The starting design is a helical minibinder of 65 residues, and its target is a response regulator from Neokomagataea, possibly a single domain of that protein.

Target sequence: MTHSRTALVVEDDFIIRLCLTEFLEGEGFSVAEASGLEEVEAILDGGTTFDVLITDYYLTNSTGPEVVSAARKKQPSLPVIYISGNDVAPDGTSPLARHLTKPYALEDVLSAIDALTISSSR

Starting binder sequence: SRAAKVEEIFRPFFGEYKEAREVVKEVIEKLKEMSEGMQEDLIKILRERPRAILKRLIREYRKRQ

Folding the sequences together gives this model.
């Protein structure tokens, strides 16, 4: 009640998006959902901020990097988790991003979130 | 099998929604793309709130038709 972590989940497949959302809500997150860049932009225009952004690397009409670019205009240090197939090489060693390769387990998502949101304690 | 578990979970609602069988087929096909752990997590999620989740799945299905 007093504080919960907030996540933005961007995934164009409704079954996968449902899995992510239900799992994260069960872990205590407040979750906003989007299927692509247009919905993300509408959410961001409403003023909502997030503790983490989780996005597919490829979306039907947009890309994960485009979604991240839009979100980071409002939150330049927003932690990001990219979800991709084997054909996407990780984009370096940014402390603000993690990559998960499909297929993944939902606990891997939670572990990546914890690593991104706690790693700055050093 | 996990396919059978998905059908079992939603079977009580097949008569309530004309799209239910089609939506269940889509869930089962998506299971094939998931890790074993994710499949187990999905089954647990579905068991907790089957009617509410089916309604959401049907709404999303209708949007994409």
């Amino acid at each position: 009640m007093t504080h919960s972590r907030t996540a933005l989940v961007v995934e164009d497949d409704f079954i996968i998006r449902l899995c992510l959302t239900e799992f994260l809500e069960g872990e205590g997150f407040s979750v906003a959902e989007a299927s692509g860049l247009e919905e993300v932009e509408a959410i961001l225009d409403g003023g909502t901020t997030f503790d983490v952004l989780i996005t597919d690397y490829y979306l039907t009409n947009s890309t994960g990097p485009e979604v991240v670019s839009a979100a980071r205009k409002k939150q330049p240090s927003l932690p990001v988790i990219y979800i991709s197939g084997n054909d996407v090489a990780p984009d370096g060693t940014s402390p603000l991003a993690r990559h998960l390769t499909k297929p993944y387990a939902l606990e891997d998502v939670l572990s990546a979130i914890d690593a991104l949101t706690i790693s700055s304690s050093r | 099998s996990r396919a059978a578990k998905v059908e079992e979970i939603f079977r009580p609602f097949f008569g309530e929604y004309k799209e239910a069988r089609e939506v269940v087929k889509e869930v089962i096909e998506k299971l094939k793309e998931m890790s074993e752990g994710m499949q187990e997590d999905l089954i647990k999620i579905l068991r907790e709130r089957p009617r509410a989740i089916l309604k959401r799945l049907i709404r999303e299905y209708r949007k994409r038709q």

The binder's second, third and fourth helices gather around a largely hydrophobic target helix bearing F14, I15, I16, L18 and C19, while binder S35, M38 and D41 reach the target stretch from P103 to L106. Around the edges, binder K30, R49, R56 and E60 form salt bridges with target D13, E22, E33 and R17, respectively.

All structures and effects here come from comparing computed models, and none is measured. Each step makes substitutions in the binder and is judged against the current lead, initially the starting design.

Does K30Q make this a better or a worse binder?

A worse one, by prediction. In the binder's second helix, K30 lies against target D13, I15 and I16 and pairs its charge with D13. Glutamine keeps the isoleucine contacts but loses the aspartate, which suggests that a positive charge is useful here.

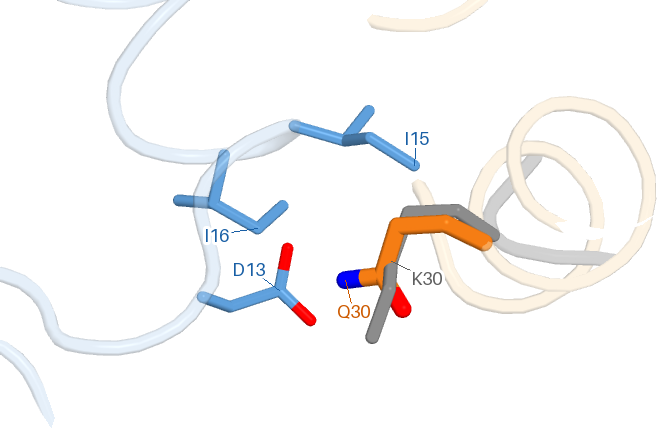
K30Q beside target D13, I15 and I16, with the old side chain in gray, the new one in orange and target residues in blue. Dashes in these pictures mark polar contacts in a single prediction; the text goes by what most predictions agree on, which may be fewer bonds.

Is binding impaired by R49H?

No, it is predicted to be preserved. The binder's loop residue R49 forms a salt bridge with target E22, which the shorter histidine only grazes. That bridge seems dispensable on its own, though the current lead keeps R49.

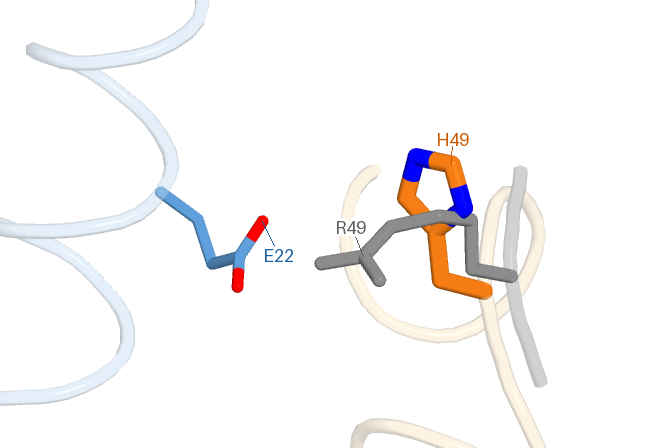
R49H with target E22.

Can I order K30E without worrying about losing binding?

No, predicted binding drops. Glutamate still reaches target I15 and I16, but puts a negative charge beside D13, so repulsion probably replaces attraction. Binder L57 also loses target L18.

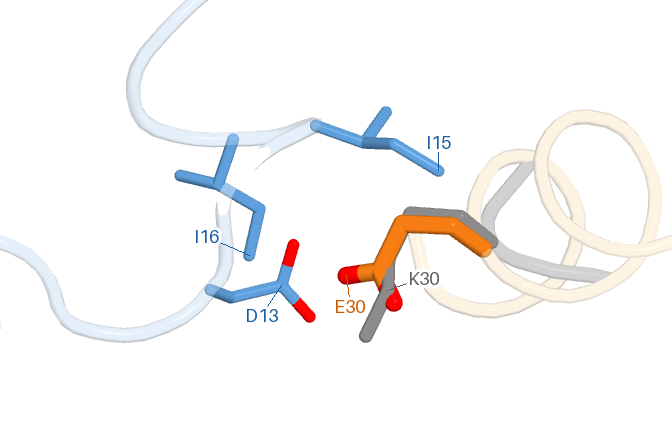
K30E with target D13, I15 and I16.

Is M38F together with I53W an upgrade?

No, a predicted downgrade. In the third helix, F38 keeps methionine's contacts with target I16, Y104 and L106 and adds C19. In the fourth, W53 meets target L18 as isoleucine did, while binder R56 moves from L18 to F14. The rings may be too bulky, but neither is tested alone.

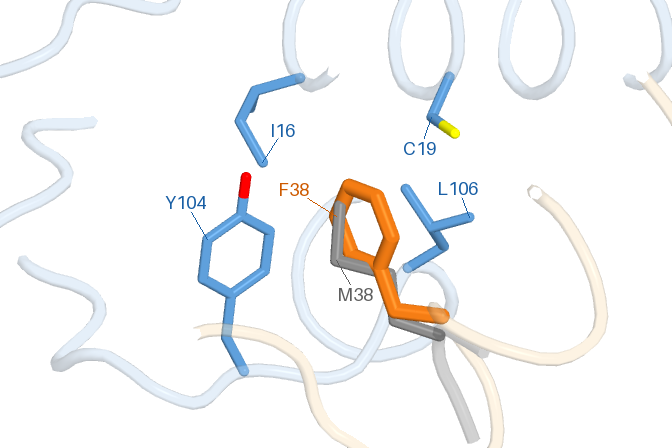
M38F with target I16, C19, Y104 and L106.

Is the variant with D41S and L42K worth pursuing for binding?

No, it is predicted to bind far worse, and the model cannot place it reliably. In the current lead, these third-helix residues touch target L106 and C19, respectively. Burying a lysine charge near C19 is a plausible cause, although D41S may share the blame.

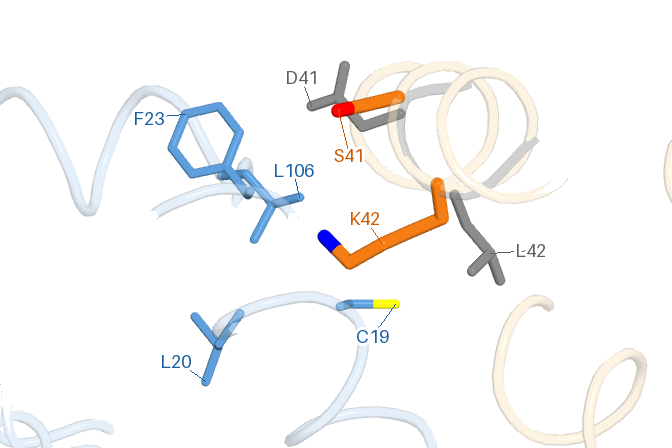
L42K and D41S laid onto the earlier design's pose, with target C19, L20, F23 and L106.

Would R56G leave us with a better or a worse binder?

The models say worse. From the fourth helix, R56 rests against target L18 and forms a salt bridge with target E33. Glycine has no side chain to do either, and its flexibility may also weaken the helix.

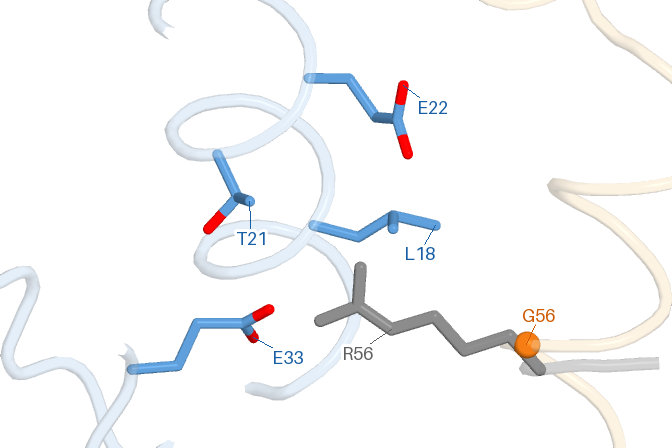
R56G with target L18, T21, E22 and E33.

Is binding impaired by combining I45W, I53V, L57M and E60Y?

Yes, it is predicted to weaken. W45 extends isoleucine's contact with target E22 to C19 and F23, and V53 stays on L18. M57 keeps target F14 but loses L18. Y60 also keeps F14, trading the salt bridge with target R17 for a hydrogen bond to the D12 backbone. Binder S35 and R56 lose target P103 and L18, respectively, and no single substitution can be blamed.

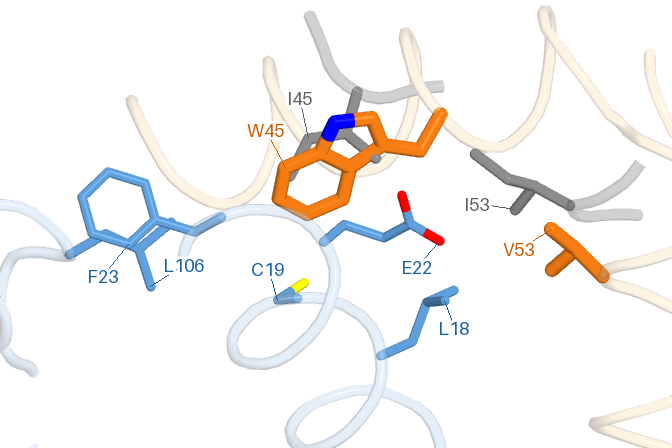
I45W and I53V with target L18, C19, E22, F23 and L106.

Can I order M34I with L42I and expect to keep binding?

No, the prediction is a drop. The isoleucines keep their predecessors' partners, target I16 for loop position 34 and C19 for position 42, but binder S35 loses its hydrogen bond to the target's Y104 backbone. Branching close to the main chain may nudge the loop out of position.

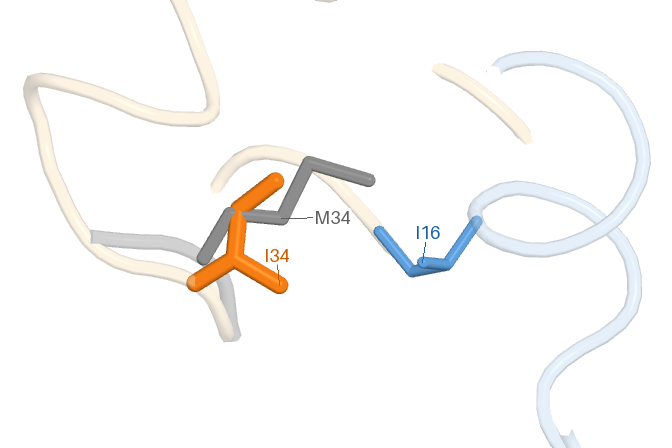
M34I with target I16, the old binder laid onto the new pose.

Is M38Q an upgrade?

Yes, a predicted upgrade, and it becomes the current lead. Glutamine gives up methionine's contacts with target I16, Y104 and L106 and touches P103 instead. Binder K30 keeps its salt bridge but nestles less closely against target D13, M34 leaves I16, and S35 loses its bond to Y104. These contacts, mostly losses, do not explain the gain.

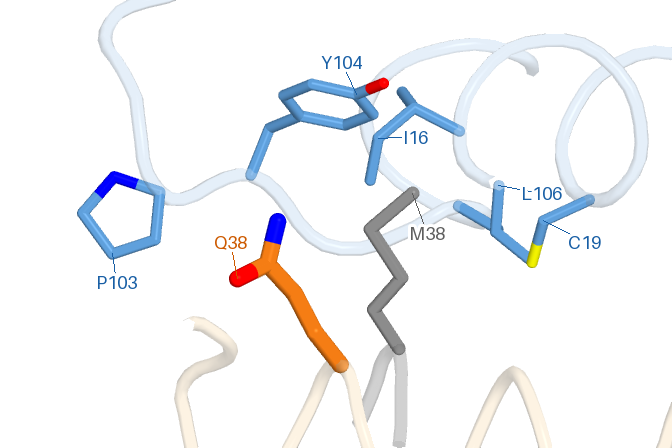
M38Q with target I16, C19, P103, Y104 and L106.

Is a variant carrying K30E, L31F, D41L and R49N worth pursuing?

No, predicted binding is far worse, and the binder shifts on the target. E30 again sets like charges together at target D13, and N49 loses arginine's salt bridges to E22 and E25. L41 trades aspartate's hold on target L106, including a backbone hydrogen bond, for C19 and F23. Position 31 makes no lasting contact either way. K30E, already unfavorable alone, probably contributes.

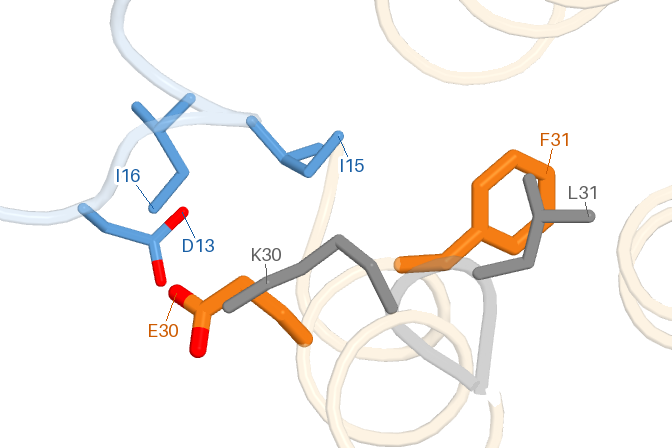
K30E and L31F with target D13, I15 and I16.

Do K30V and G37S together make a better or a worse binder?

A far worse one, in the models. Valine keeps target I15 but loses I16 and the salt bridge with D13. At position 37, in the third helix, neither glycine nor serine holds a steady contact. Leaving target D13 without a charged partner is the likeliest cost.

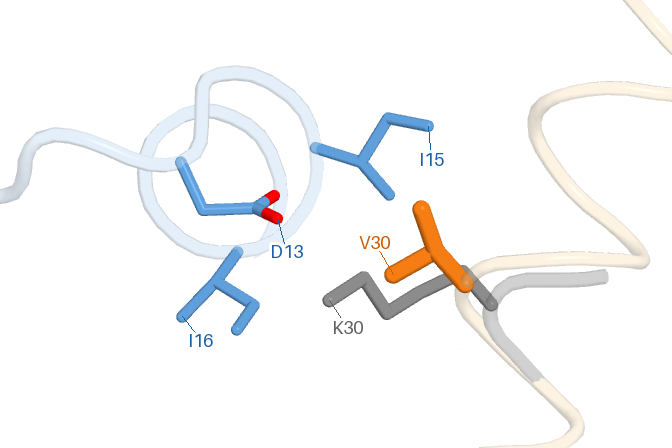
K30V with target D13, I15 and I16.

Is binding impaired by D41F with E60D?

Not at all; it is predicted to improve, and both substitutions join Q38 in the current lead. F41 gives up the backbone hydrogen bond to target L106 but keeps touching that residue and spreads onto E22 and F23. D60 stays against target F14. Binder V27 and M34 regain target I15 and I16, while Q38, L42 and I45 lose P103, C19 and F23, respectively. A ring plausibly suits the hydrophobic surface of target F23 and L106, though its effect is not isolated.

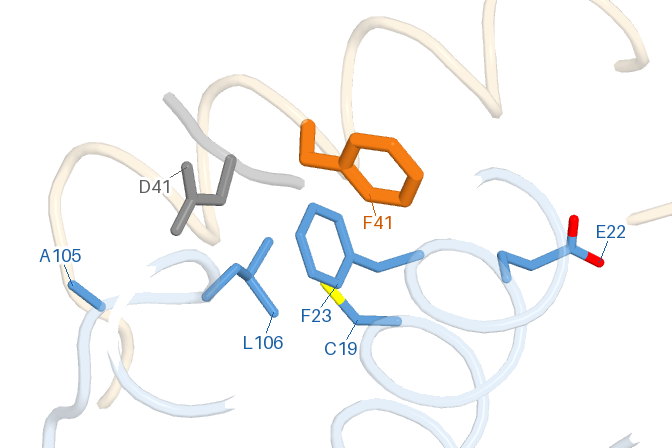
D41F with target C19, E22, F23, A105 and L106.

Can I safely order K30G with R49V?

No, binding is predicted to fall steeply. Glycine abandons target D13, I15 and I16, and valine loses the salt bridge with E22. Binder L42 newly reaches target I15, evidently too little to compensate. Since R49H is tolerated, position 30 is the stronger suspect.

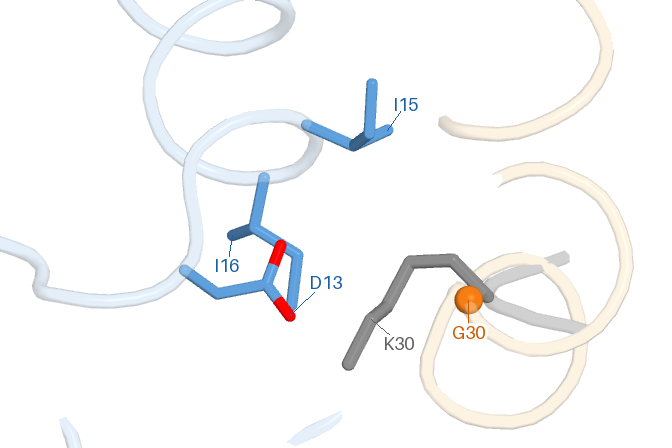
K30G with target D13, I15 and I16.

Is the combination of K30V, E33K, E36D and G37S an upgrade?

Yes, by prediction, and all of them enter the current lead. V30 fits against target D13, I15 and I16. Binder position 33, whose glutamate only brushed target P103, now supplies the salt bridge to D13 through lysine. S37, where glycine only skimmed target L106, touches A105 and hydrogen bonds to E107 and the L106 backbone. D36, like the glutamate before it, has no stable contact, while binder M34 and L57 gain target I15.

K30V and G37S fare very poorly in the earlier step, so K33 may rescue them by taking over the charge pairing. That remains an inference, because D36, F41 and D60 also distinguish the two variants.

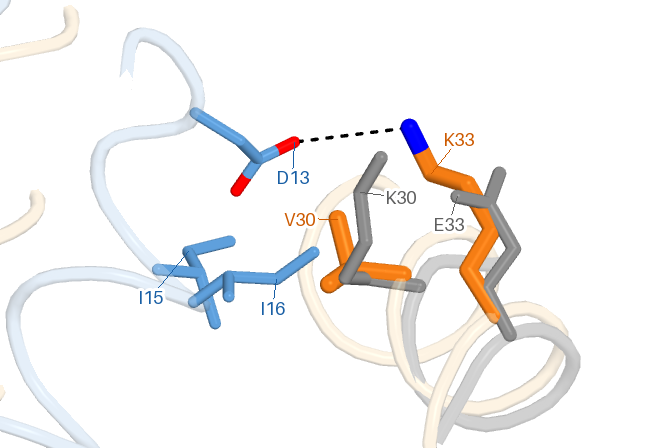
K30V and E33K with target D13, I15 and I16.

Is M34F with R56Q worth pursuing for binding?

No, it is predicted to bind worse. F34 meets the same target residues as methionine, I15, I16 and C19. Q56 touches target F14 but loses L18 and the salt bridges to target E22 and E33. Binder V30 and K33 also lose their hold on target D13, and S37 leaves A105. The lost charge pairs offer a reasonable explanation, consistent with R56G.

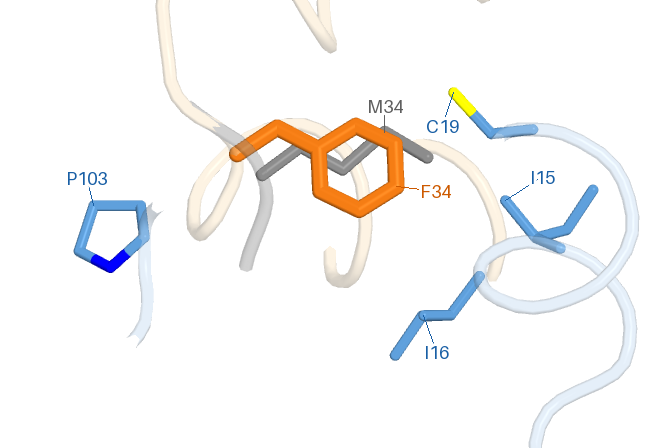
M34F with target I15, I16, C19 and P103.

Would you expect a better or a worse binder from F41H with L57V?

Neither; predicted binding stays comparable, and the current lead stands. H41 keeps target F23 and L106, exchanges E22 for C19, and hydrogen bonds to the F23 backbone. V57 retains leucine's contacts with target F14 and I15. Binder S37 loses target A105 and E107, while L42 gains I15, so gains and losses may cancel.

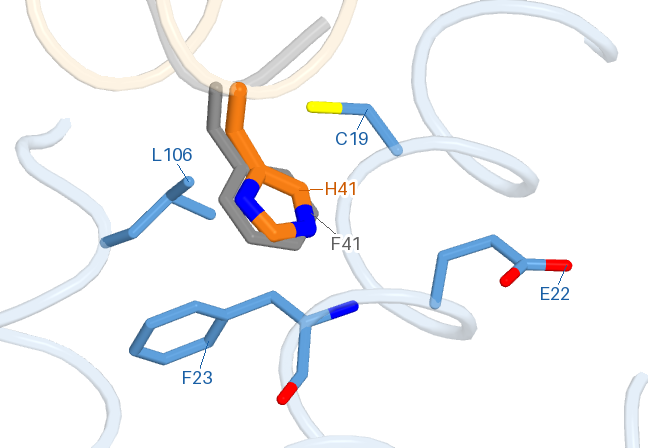
F41H with target C19, E22, F23 and L106.

Is binding impaired by M34Y with S35Y?

Yes, severely according to the prediction, which finds no dependable placement for the binder. In the current lead, M34 lies against target I15, I16 and C19, while S35 touches P103 and bonds to the Y104 backbone. Adjacent tyrosines may simply be too large for this loop's space.

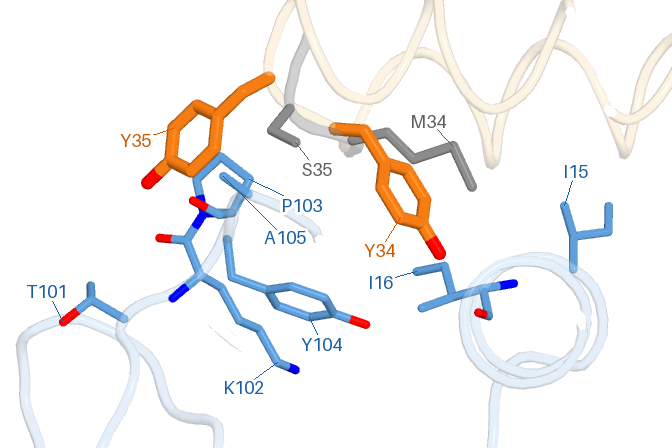
M34Y and S35Y laid onto the earlier design's pose, with target I15, I16 and T101 through A105.

Can I order K33A, S35A, F41Y and R49M together without risking binding?

No, predicted binding is far worse, and the binder's position becomes uncertain. The substitutions remove the charges paired with target D13 and E22 and the serine hydroxyl beside Y104, while adding a hydroxyl to the ring near F23. Their separate effects cannot be untangled.

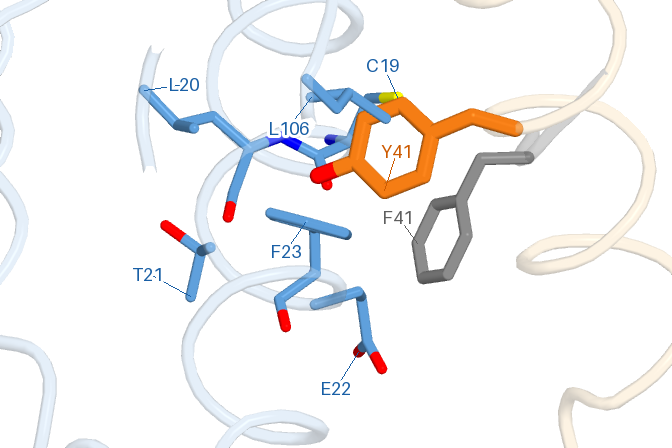
F41Y laid onto the earlier design's pose, with target C19 through F23 and L106.

Is V27R with F41Y, I45K and D60S an upgrade?

No, a large predicted downgrade. R27 trades valine's contact with target I15 for a salt bridge to D13, while binder K33 loses its own. Y41 keeps the ring's contacts, adding target C19 and a hydrogen bond to the E22 backbone. K45 adds a salt bridge to target E22, and S60 scarcely reaches F14. The new polar contacts may not repay the lost packing at target I15 and F14, but the cause is unclear.

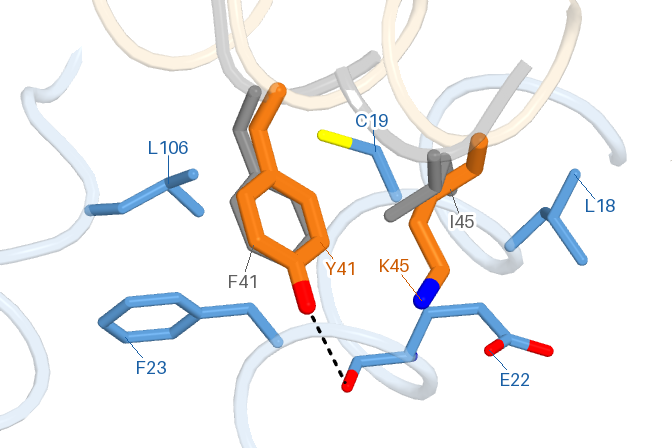
F41Y and I45K with target L18, C19, E22, F23 and L106.

The best design overall carries K30V, E33K, E36D, G37S, M38Q, D41F and E60D. It is predicted to bind far better than the start, with a confidently modelled interface in which Q38 now hydrogen bonds to target Y104 and lies against Y104 and L106.

Final binder sequence: SRAAKVEEIFRPFFGEYKEAREVVKEVIEVLKKMSDSQQEFLIKILRERPRAILKRLIRDYRKRQ

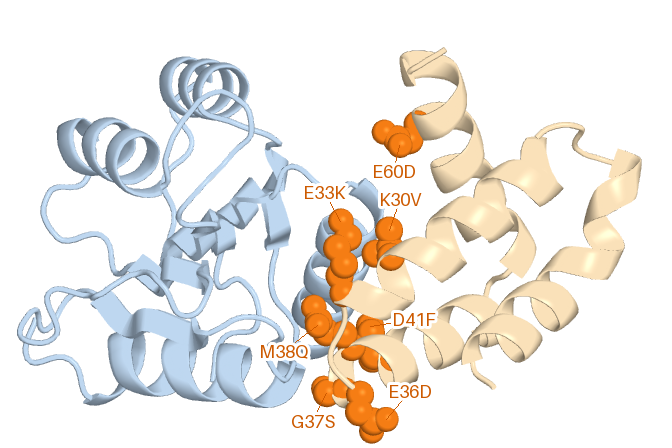
The whole final complex, with the target in pale blue, the binder in pale orange and side chains that differ from the start as orange spheres.

What does this target want from a binder?

The predictions favor moderately sized hydrophobic side chains at binder positions 27, 30, 34 and 57, covering target F14, I15, I16 and C19. They favor a positive partner for target D13, either K30 or K33 alongside V30, and an arginine at 56 reaching target L18, E22 and E33. Along the target stretch from P103 to E107, the preferred arrangement is polar, with small serines at binder positions 35 and 37 and glutamine at 38. Binder position 41 does well with phenylalanine against target F23 and L106, and histidine appears tolerated there, as it is at 49.

The predictions disfavor leaving target D13 unpaired, placing an acid at binder position 30, or giving up binder R56. Lysine at 42 and bulky rings at 34, 35 and 38 also look risky, though they appear only in combinations. Additional contacts alone do not guarantee better predicted binding.